Mutations in a helical minibinder designed against a DUF6916 protein

The target is a DUF6916 domain-containing protein from a Pseudomonadota bacterium, and the sequence used here may be a single domain of it. The site consists mostly of β-strands, which present both hydrophobic and small polar side chains, together with a few adjoining loop residues.

Target sequence: MIDQLQKNSFEPHLHTIFTIHPEGVEEPVEVTLVEVVGSESKAMTQFSALFKAAAGVFLPQGTYRIGHKQMGKHDLFLVPVVDTEGGADPLYQAAFSRLNNTNDKK

Starting binder, 90 residues: SLPQEAEILRQLNQQIQLLYEAKEELAKMPNVDPGDVERVQREIEKAEGMPISEKYKEIIYIFKLLISFFNKYEELEEEEEEAEEEEEEN

Co-folded model of the target and the binder:
């Protein structure tokens, strides 16, 4: 069974290096996982993983193959985001949202 | 390019559809304040009108808002269940 990525799939790897393999670019882009935040309820799961890149890196919004020594390879939709804490480093967010099976009142 | 932009829009529209579905699930919960559901509806409509560069950020905000409301009402439901169990034991 292929495990679905969860918030706790990422949390052990905070501050480690991931590699992004953009289409048409032979050099992988190294990014660091700097934040994993999210909220969960019985009805819905949402979390985000935030990756910081070196100054000058630009990745347009899109789906990228991302690799990590321990997590392996995954296709993630990355969106450039602005650092709300005032930093200037390029940041990229992967968000995961799903409705759980919520008909559990009985 | 245009094909990439179209694919991005499809993915964002799928997220918008998920937001509407989640709003409908929220509206089904017991004792939900209609104002909370209306706020979610208004935020989704706001996100639909945003340019691509801002739409994603708003969509994520709305997911977080929905989760906050789900947690609020799920916790109230759990408290009611616990109180009922205690009354039955007494």
């Amino acid at each position: 069974m292929i495990d679905q990525l969860q918030k706790n799939s990422f949390e052990p790897h905070l501050h480690t290096i991931f590699t992004i393999h953009p289409e048409g670019v032979e050099e992988p882009v190294e990014v660091t996982l700097v934040e994993v935040v999210g909220s969960e309820s019985k009805a819905m799961t949402q979390f985000s993983a935030l990756f910081k890149a070196a100054a000058g890196v630009f990745l347009p919004q899109g789906t990228y193959r991302i690799g990590h020594k321990q997590m392996g390879k995954h296709d993630l939709f990355l969106v450039p985001v602005v650092d709300t804490e005032g930093g200037a480093d390029p940041l990229y967010q992967a968000a995961f949202s799903r409705l759980n099976n919520t008909n559990d009142k009985k | 390019s245009l094909p990439q932009e179209a694919e991005i829009l499809r993915q964002l529209n799928q997220q918008i559809q998920l937001l509407y579905e989640a709003k409908e699930e929220l509206a089904k919960m017991p004792n939900v304040d209609p104002g909370d559901v209306e706020r979610v509806q208004r935020e989704i409509e706001k996100a639909e009108g945003m340019p691509i560069s801002e739409k994603y950020k708003e969509i994520i905000y709305i997911f977080k808002l929905l989760i906050s409301f789900f947690n609020k009402y799920e916790e109230l439901e759990e408290e009611e269940e616990e109180a009922e169990e205690e009354e039955e034991e007494n």

All structures and outcomes below are computed predictions, and none has been checked by experiment.

The starting binder meets the target with helices 1 and 3. On helix 1, L18 rests against target S97 and L99, and A22 against target M44. On helix 3, Y56 lies on target F77 and V79, I60 on target A95, and F63, I67 and F70 gather around target M44. Further along the binder, N71, E74 and E78 make polar contacts with the target's E40–A43 turn. Each candidate is compared with its parent, the best design up to that point.

1. E21L with E74R sends computed binding sharply down. In the parent, binder E21 only grazes target L99, whereas binder E74 lies against target S41 and K42 and hydrogen-bonds to the backbone of K42 and A43. The candidate cannot be placed on the target with confidence, so its contacts are unknown. Arginine cannot accept hydrogen bonds from backbone amides as a carboxylate can, and it would bring a positive charge next to target K42. That makes E74R the likelier cause, although the two mutations are not separated. The starting design remains the parent.

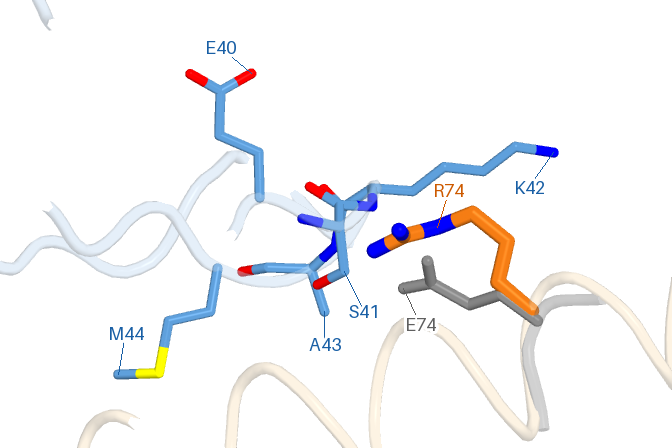
E74R near target S41, K42 and A43, with the candidate laid onto the parent's pose; in all close-ups the old side chain is gray, the new one orange and target residues blue. Here and below, any dashes link polar atoms that lie close in one sampled model; the discussion ignores those that don't recur across predictions.

2. I67M is predicted to improve binding. Binder I67, on helix 3, sits against target S39, E40, M44, T45 and Q46, and methionine keeps these neighbors while also reaching S41. A longer, unbranched hydrophobic chain can probably follow this surface more closely than isoleucine. The gain comes even though binder A22 loses its contact with target M44, and binder N71 gives up both its hydrogen bond to the target E40 backbone and its packing on S41. M67 is carried forward.

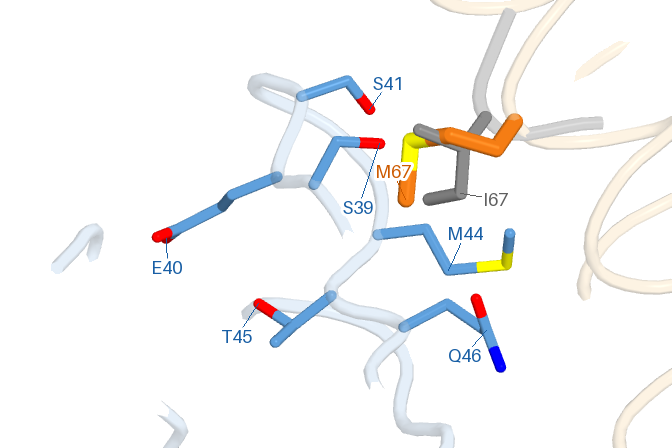
I67M beside target S39, E40, S41, M44, T45 and Q46.

3. With I8V, the candidate ranks higher than its parent. Binder I8, early in helix 1, touches target F77, and valine retains that contact and adds one with target Q61. Elsewhere, binder Y56 comes away from target F77 and binder I60 from target A95. Removing one carbon may let this end of the helix settle differently while keeping a hydrophobic group on the ring, but the mixed gains and losses do not fully explain the result. The new parent carries V8 and M67.

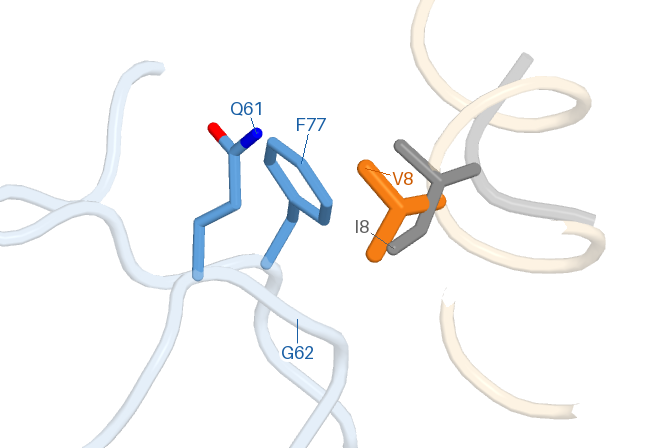
I8V with target Q61, G62 and F77.

4. The pair L18F and K28Y is expected to hurt binding severely. Both lie on helix 1, where L18 fits against target S97 and L99 and K28 has no consistent partner on the target. No reliable pose is found for the candidate. A rigid phenyl ring may be too bulky for the space that leucine occupies, but the tyrosine could also contribute, and neither mutation is kept.

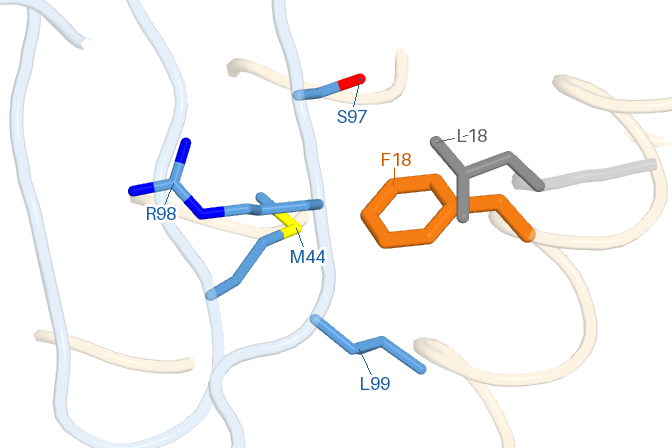
L18F alongside target M44, S97, R98 and L99.

5. I52W combined with M67Q comes out far behind in the prediction. In the parent, binder I52, on helix 3, forms a backbone hydrogen bond with target Q61, whereas W52 hardly meets that residue. Binder Q67 makes hydrogen bonds to target S41 and the backbone of S39 and M44, and lies against S39, E40 and M44, but it lacks methionine's packing on T45 and Q46. Binder L12 also loses touch with target F77. The new hydrogen bonds evidently do not offset the losses, perhaps because a polar amide pays a price for leaving water. The damage cannot be assigned to either mutation alone, and the parent stays.

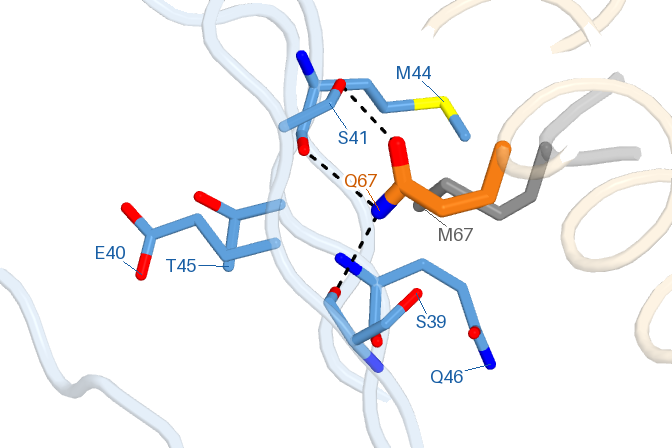
M67Q among target S39, E40, S41, M44, T45 and Q46.

6. Computed binding goes down with Q11L. Glutamine and leucine at this helix 1 position both lie against target F77, and the candidate even gains contacts between binder Y56 and target F77 and between binder M67 and target S39. The contacts therefore do not account for the decline. A nearby aromatic ring is not, by itself, enough to make a more hydrophobic side chain preferable. Q11 is retained.

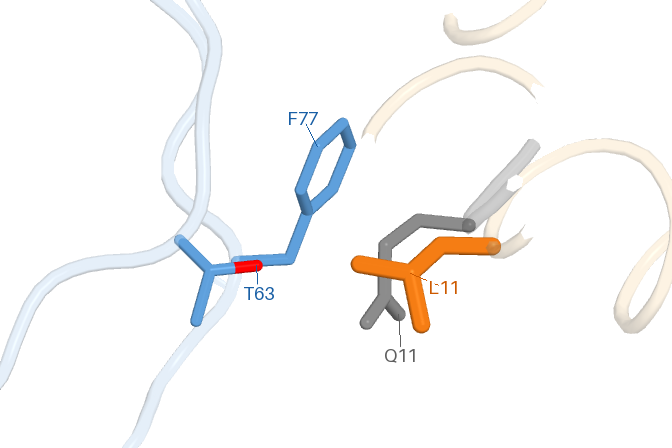
Q11L next to target T63 and F77.

7. E25Q ranks lower than the parent. Binder E25, on helix 1, rests on target L99, and glutamine does the same while adding a hydrogen bond to target N101. The mutation also removes a negative charge, and the target's C-terminal tail contains K105 and K106. A weaker long-range attraction is one possible explanation, though no salt bridge from E25 is seen. The glutamate stays.

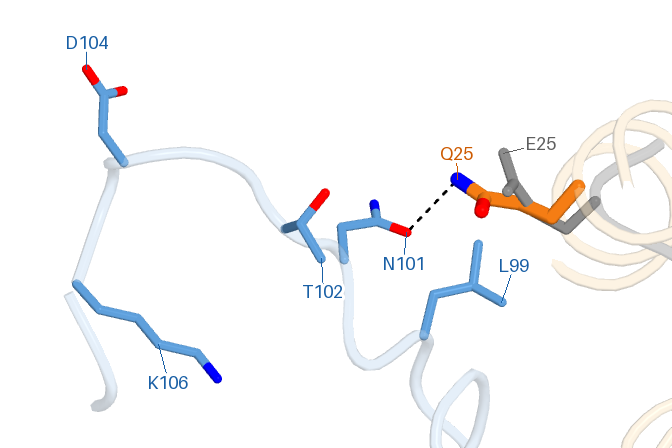
E25Q with target L99, N101, T102, D104 and K106.

8. On its own, E74L is predicted to impair binding greatly. In the parent, binder E74 hydrogen-bonds to target S41 and to the backbone of K42 and A43, while lying against S41 and K42. With leucine, the model no longer settles on a dependable complex. Leucine offers similar bulk but no hydrogen-bonding groups, which suggests that the carboxylate anchors helix 3 to this loop. The result also supports the suspicion about E74R in candidate 1. The parent is unchanged.

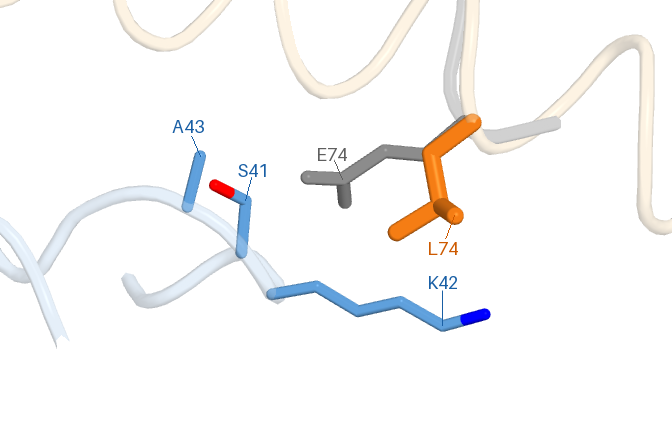
E74L at target S41, K42 and A43, with the candidate superimposed on the parent's pose.

9. The reversion M67I puts the candidate far behind in the prediction. Isoleucine at binder position 67 touches target S39, E40, M44, T45 and Q46 but misses S41, which methionine reaches. The backbone hydrogen bond between binder I52 and target Q61 also disappears. A new hydrogen bond from binder Q11 to target T63 does not compensate, nor does the return of binder A22 to target M44 and binder Y56 to target F77. Methionine is thus favored with either I8 or V8 present, possibly because it affects how the whole helix is seated, and it is kept.

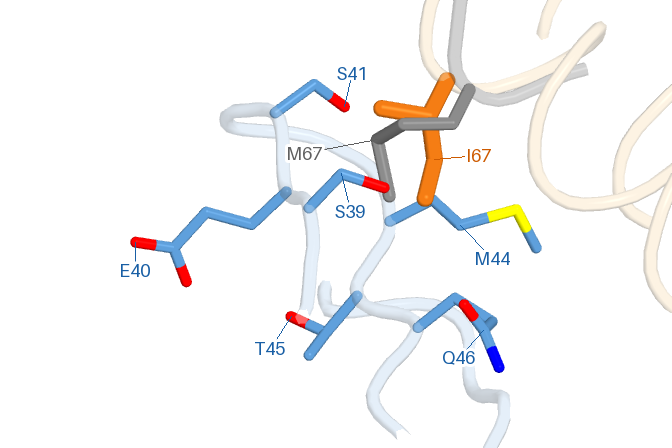
M67I against target S39, E40, S41, M44, T45 and Q46.

10. N71Q leaves computed binding essentially unchanged. In this parent, binder N71 only brushes target E40 and S41. The longer glutamine brushes these and S39 without engaging any of them firmly, while binder M67 picks up a contact with target S39. Either amide appears acceptable at this loosely attached edge of helix 3, and N71 remains.

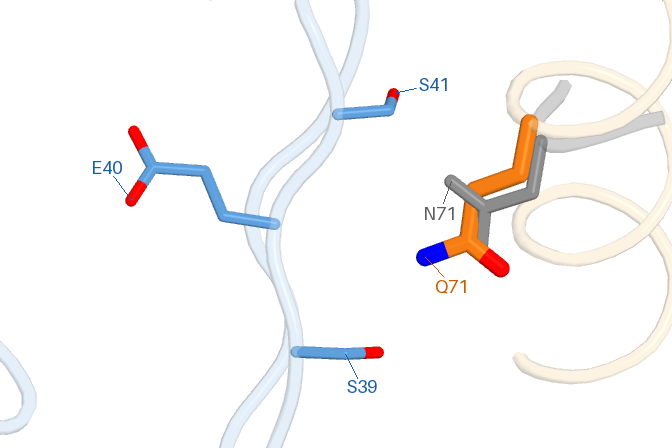
N71Q near target S39, E40 and S41.

11. K28L is expected to hurt binding. Neither lysine nor leucine at this helix 1 position makes a lasting contact with the target, so the interface offers no direct explanation. Replacing a charged residue with a hydrophobic one that finds no partner may be unfavorable for the binder itself. The result also cautions against blaming L18F alone for candidate 4, which likewise lacks this lysine. K28 is kept.

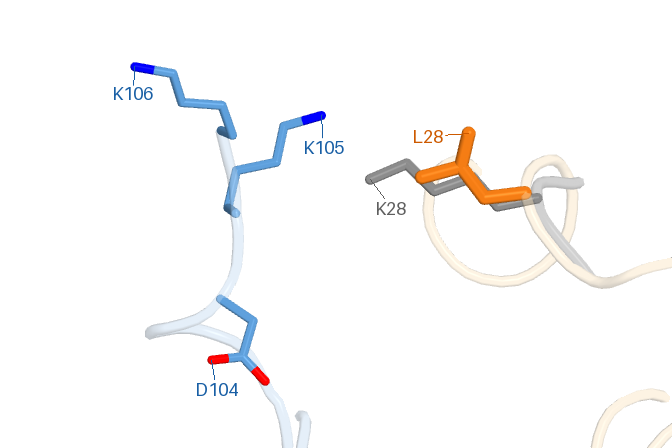
K28L and target D104, K105 and K106.

12. Q15R together with Q17D comes out ahead in the prediction. Neither glutamine on helix 1 is in regular contact with the target. Binder R15 now reaches target F77, whereas D17 remains out of contact. In addition, binder E7 gains a hydrogen bond to target T63, binder F63 gains a backbone hydrogen bond with target Q46, and binder M67 meets target S39. Arginine suits an aromatic neighbor because its long chain and flat, charged tip can both lie against a ring. R15 is therefore a plausible contributor, but neither mutation is tested alone. Both join V8 and M67 in the new parent.

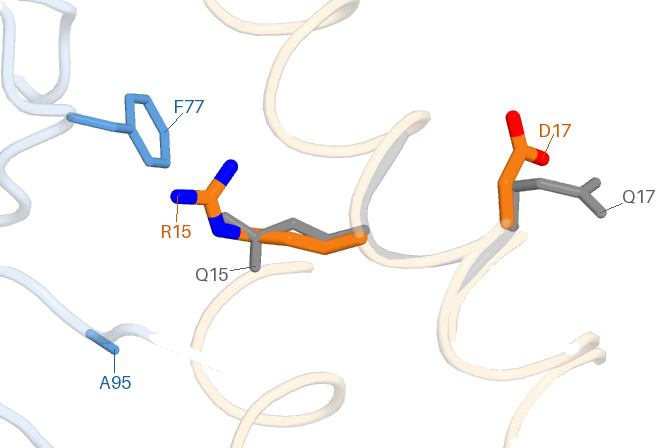
Q15R and Q17D with target F77 and A95.

13. Computed binding falls steeply when L18Y and E74Q are introduced together. The parent's L18 rests on target S97 and L99, and its E74 holds the target's S41–A43 loop through hydrogen bonds. The candidate's position on the target is too uncertain for contacts to be read. Glutamine keeps the shape of glutamate but loses its charge and one acceptor oxygen, while tyrosine again places a large ring at position 18. Either could be responsible, so this does not establish that glutamine alone would fail at 74. Neither is adopted.

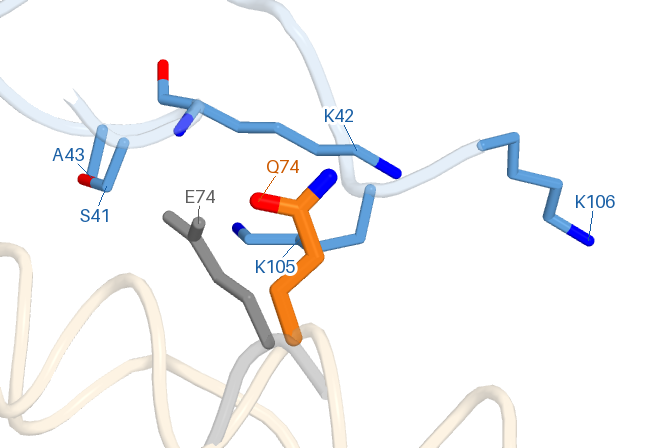
E74Q beside target S41, K42 and A43, with the candidate overlaid on the parent's pose.

14. V8A ranks about level with the parent. Alanine at binder position 8 still touches target F77 but no longer meets Q61, and binder Y56 gains a contact with target A95. Valine's contact with Q61 thus seems dispensable here. Taken with candidate 3, this suggests that a small hydrophobic side chain is sufficient. V8 stays in the parent.

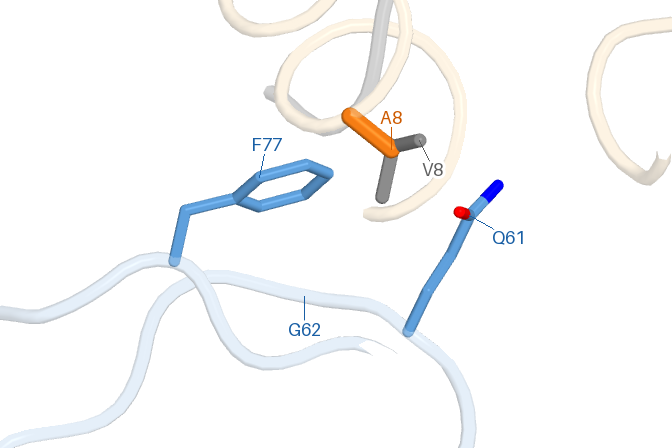
V8A with target Q61, G62 and F77.

15. A22L makes no appreciable difference to predicted binding. Binder A22, on helix 1, sits just at the reach of target M44 and L99, and leucine makes full contact with both. However, binder L18 comes off target L99, binder M67 comes off target Q46, and binder F63 exchanges its backbone hydrogen bond with Q46 for a packing contact. The added bulk appears to redistribute contacts without improving the overall fit. A22 is retained.

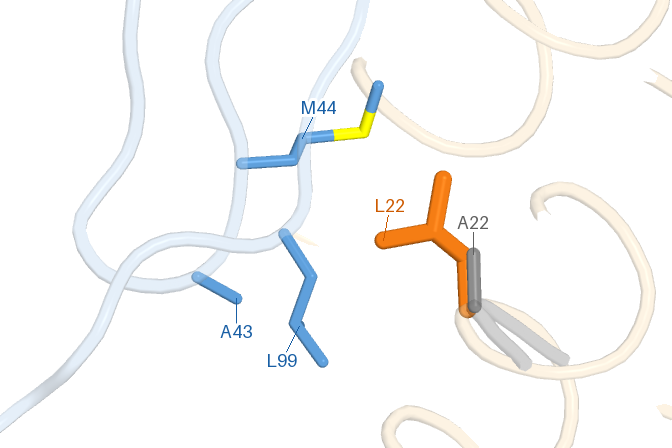
A22L near target A43, M44 and L99.

16. E78D is expected neither to help nor to hurt. Binder E78, on helix 3, forms a salt bridge with target K42, and the shorter aspartate preserves it. The flexible lysine can presumably adjust to either length of acidic side chain. The parent keeps E78.

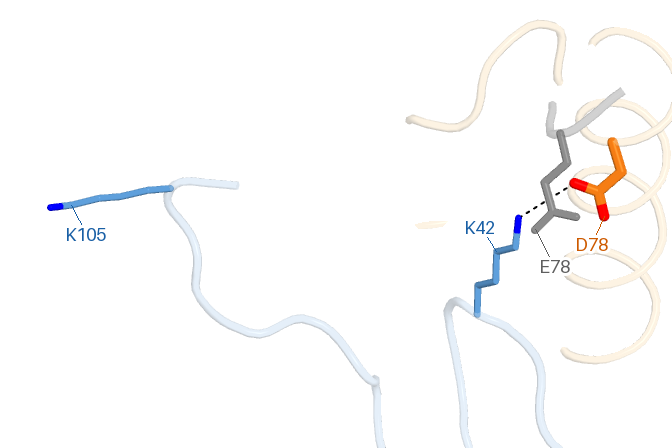
E78D with target K42 and K105.

17. With E78D and E88P combined, computed binding again holds about steady. Binder D78 maintains the salt bridge to target K42, and binder position 88 stays clear of the target as either glutamate or proline. Proline usually disrupts a helix, but so near the C-terminus it probably has little to disturb. The parent is not replaced.

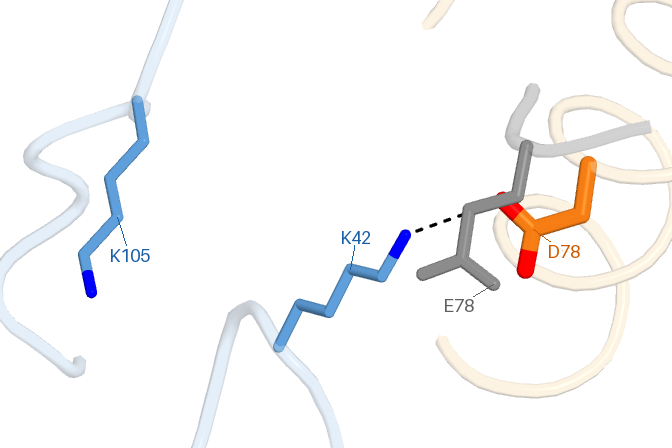
E78D in the double mutant, with target K42 and K105.

The best design overall is candidate 12, which carries I8V, Q15R, Q17D and I67M. It ranks far higher than the starting design, and its interface is predicted with confidence.

Final binder sequence: SLPQEAEVLRQLNQRIDLLYEAKEELAKMPNVDPGDVERVQREIEKAEGMPISEKYKEIIYIFKLLMSFFNKYEELEEEEEEAEEEEEEN

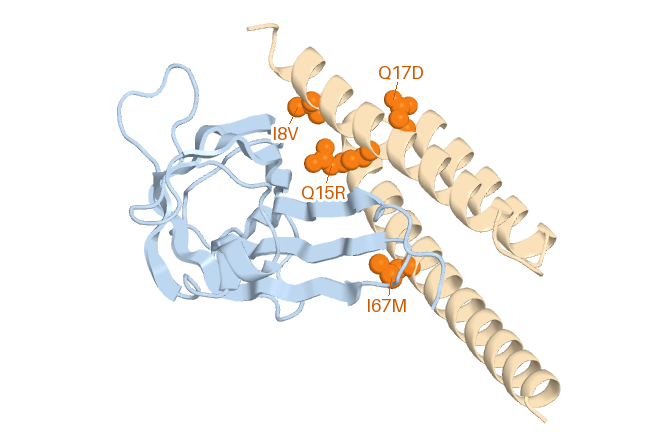
The whole final complex, with the target in pale blue, the binder in pale orange and the side chains that differ from the start as orange spheres.

The predictions favor a binder that holds the target's S41–A43 loop with acidic side chains and covers the neighboring strands with closely fitted, largely hydrophobic ones. At the loop, binder position 74 is best left as glutamate, which hydrogen-bonds to target S41 and the loop backbone. Every candidate that replaces it fares far worse, although only leucine is tested alone. Binder position 78 pairs with target K42 about equally well as glutamate or aspartate. Over target S39–S41 and M44–Q46, flexible methionine is preferred to isoleucine at binder position 67. It is flanked by F63 and F70, which both rest on target M44 and are never varied.

Around target F77, the favored arrangement is a small hydrophobic residue at binder position 8, glutamine in preference to leucine at 11, and L12, R15 and Y56, with the benefit of R15 seen only alongside D17. Hydrogen bonds from binder E7 to target T63, from I52 to target Q61 through the backbone, and from Y56 to target Q93 border this patch. Binder L18 and E25 cover target L99.

The predictions argue against removing the charges of binder E25, K28 or E74. Aromatic residues at 18, tryptophan at 52 and glutamine at 67 are also best treated with caution, though each appears only in a double mutant. Added contacts are an unreliable guide on this target, since the extra hydrogen bond at binder position 25 accompanies lower computed binding and the extra bulk at 22 brings no predicted gain.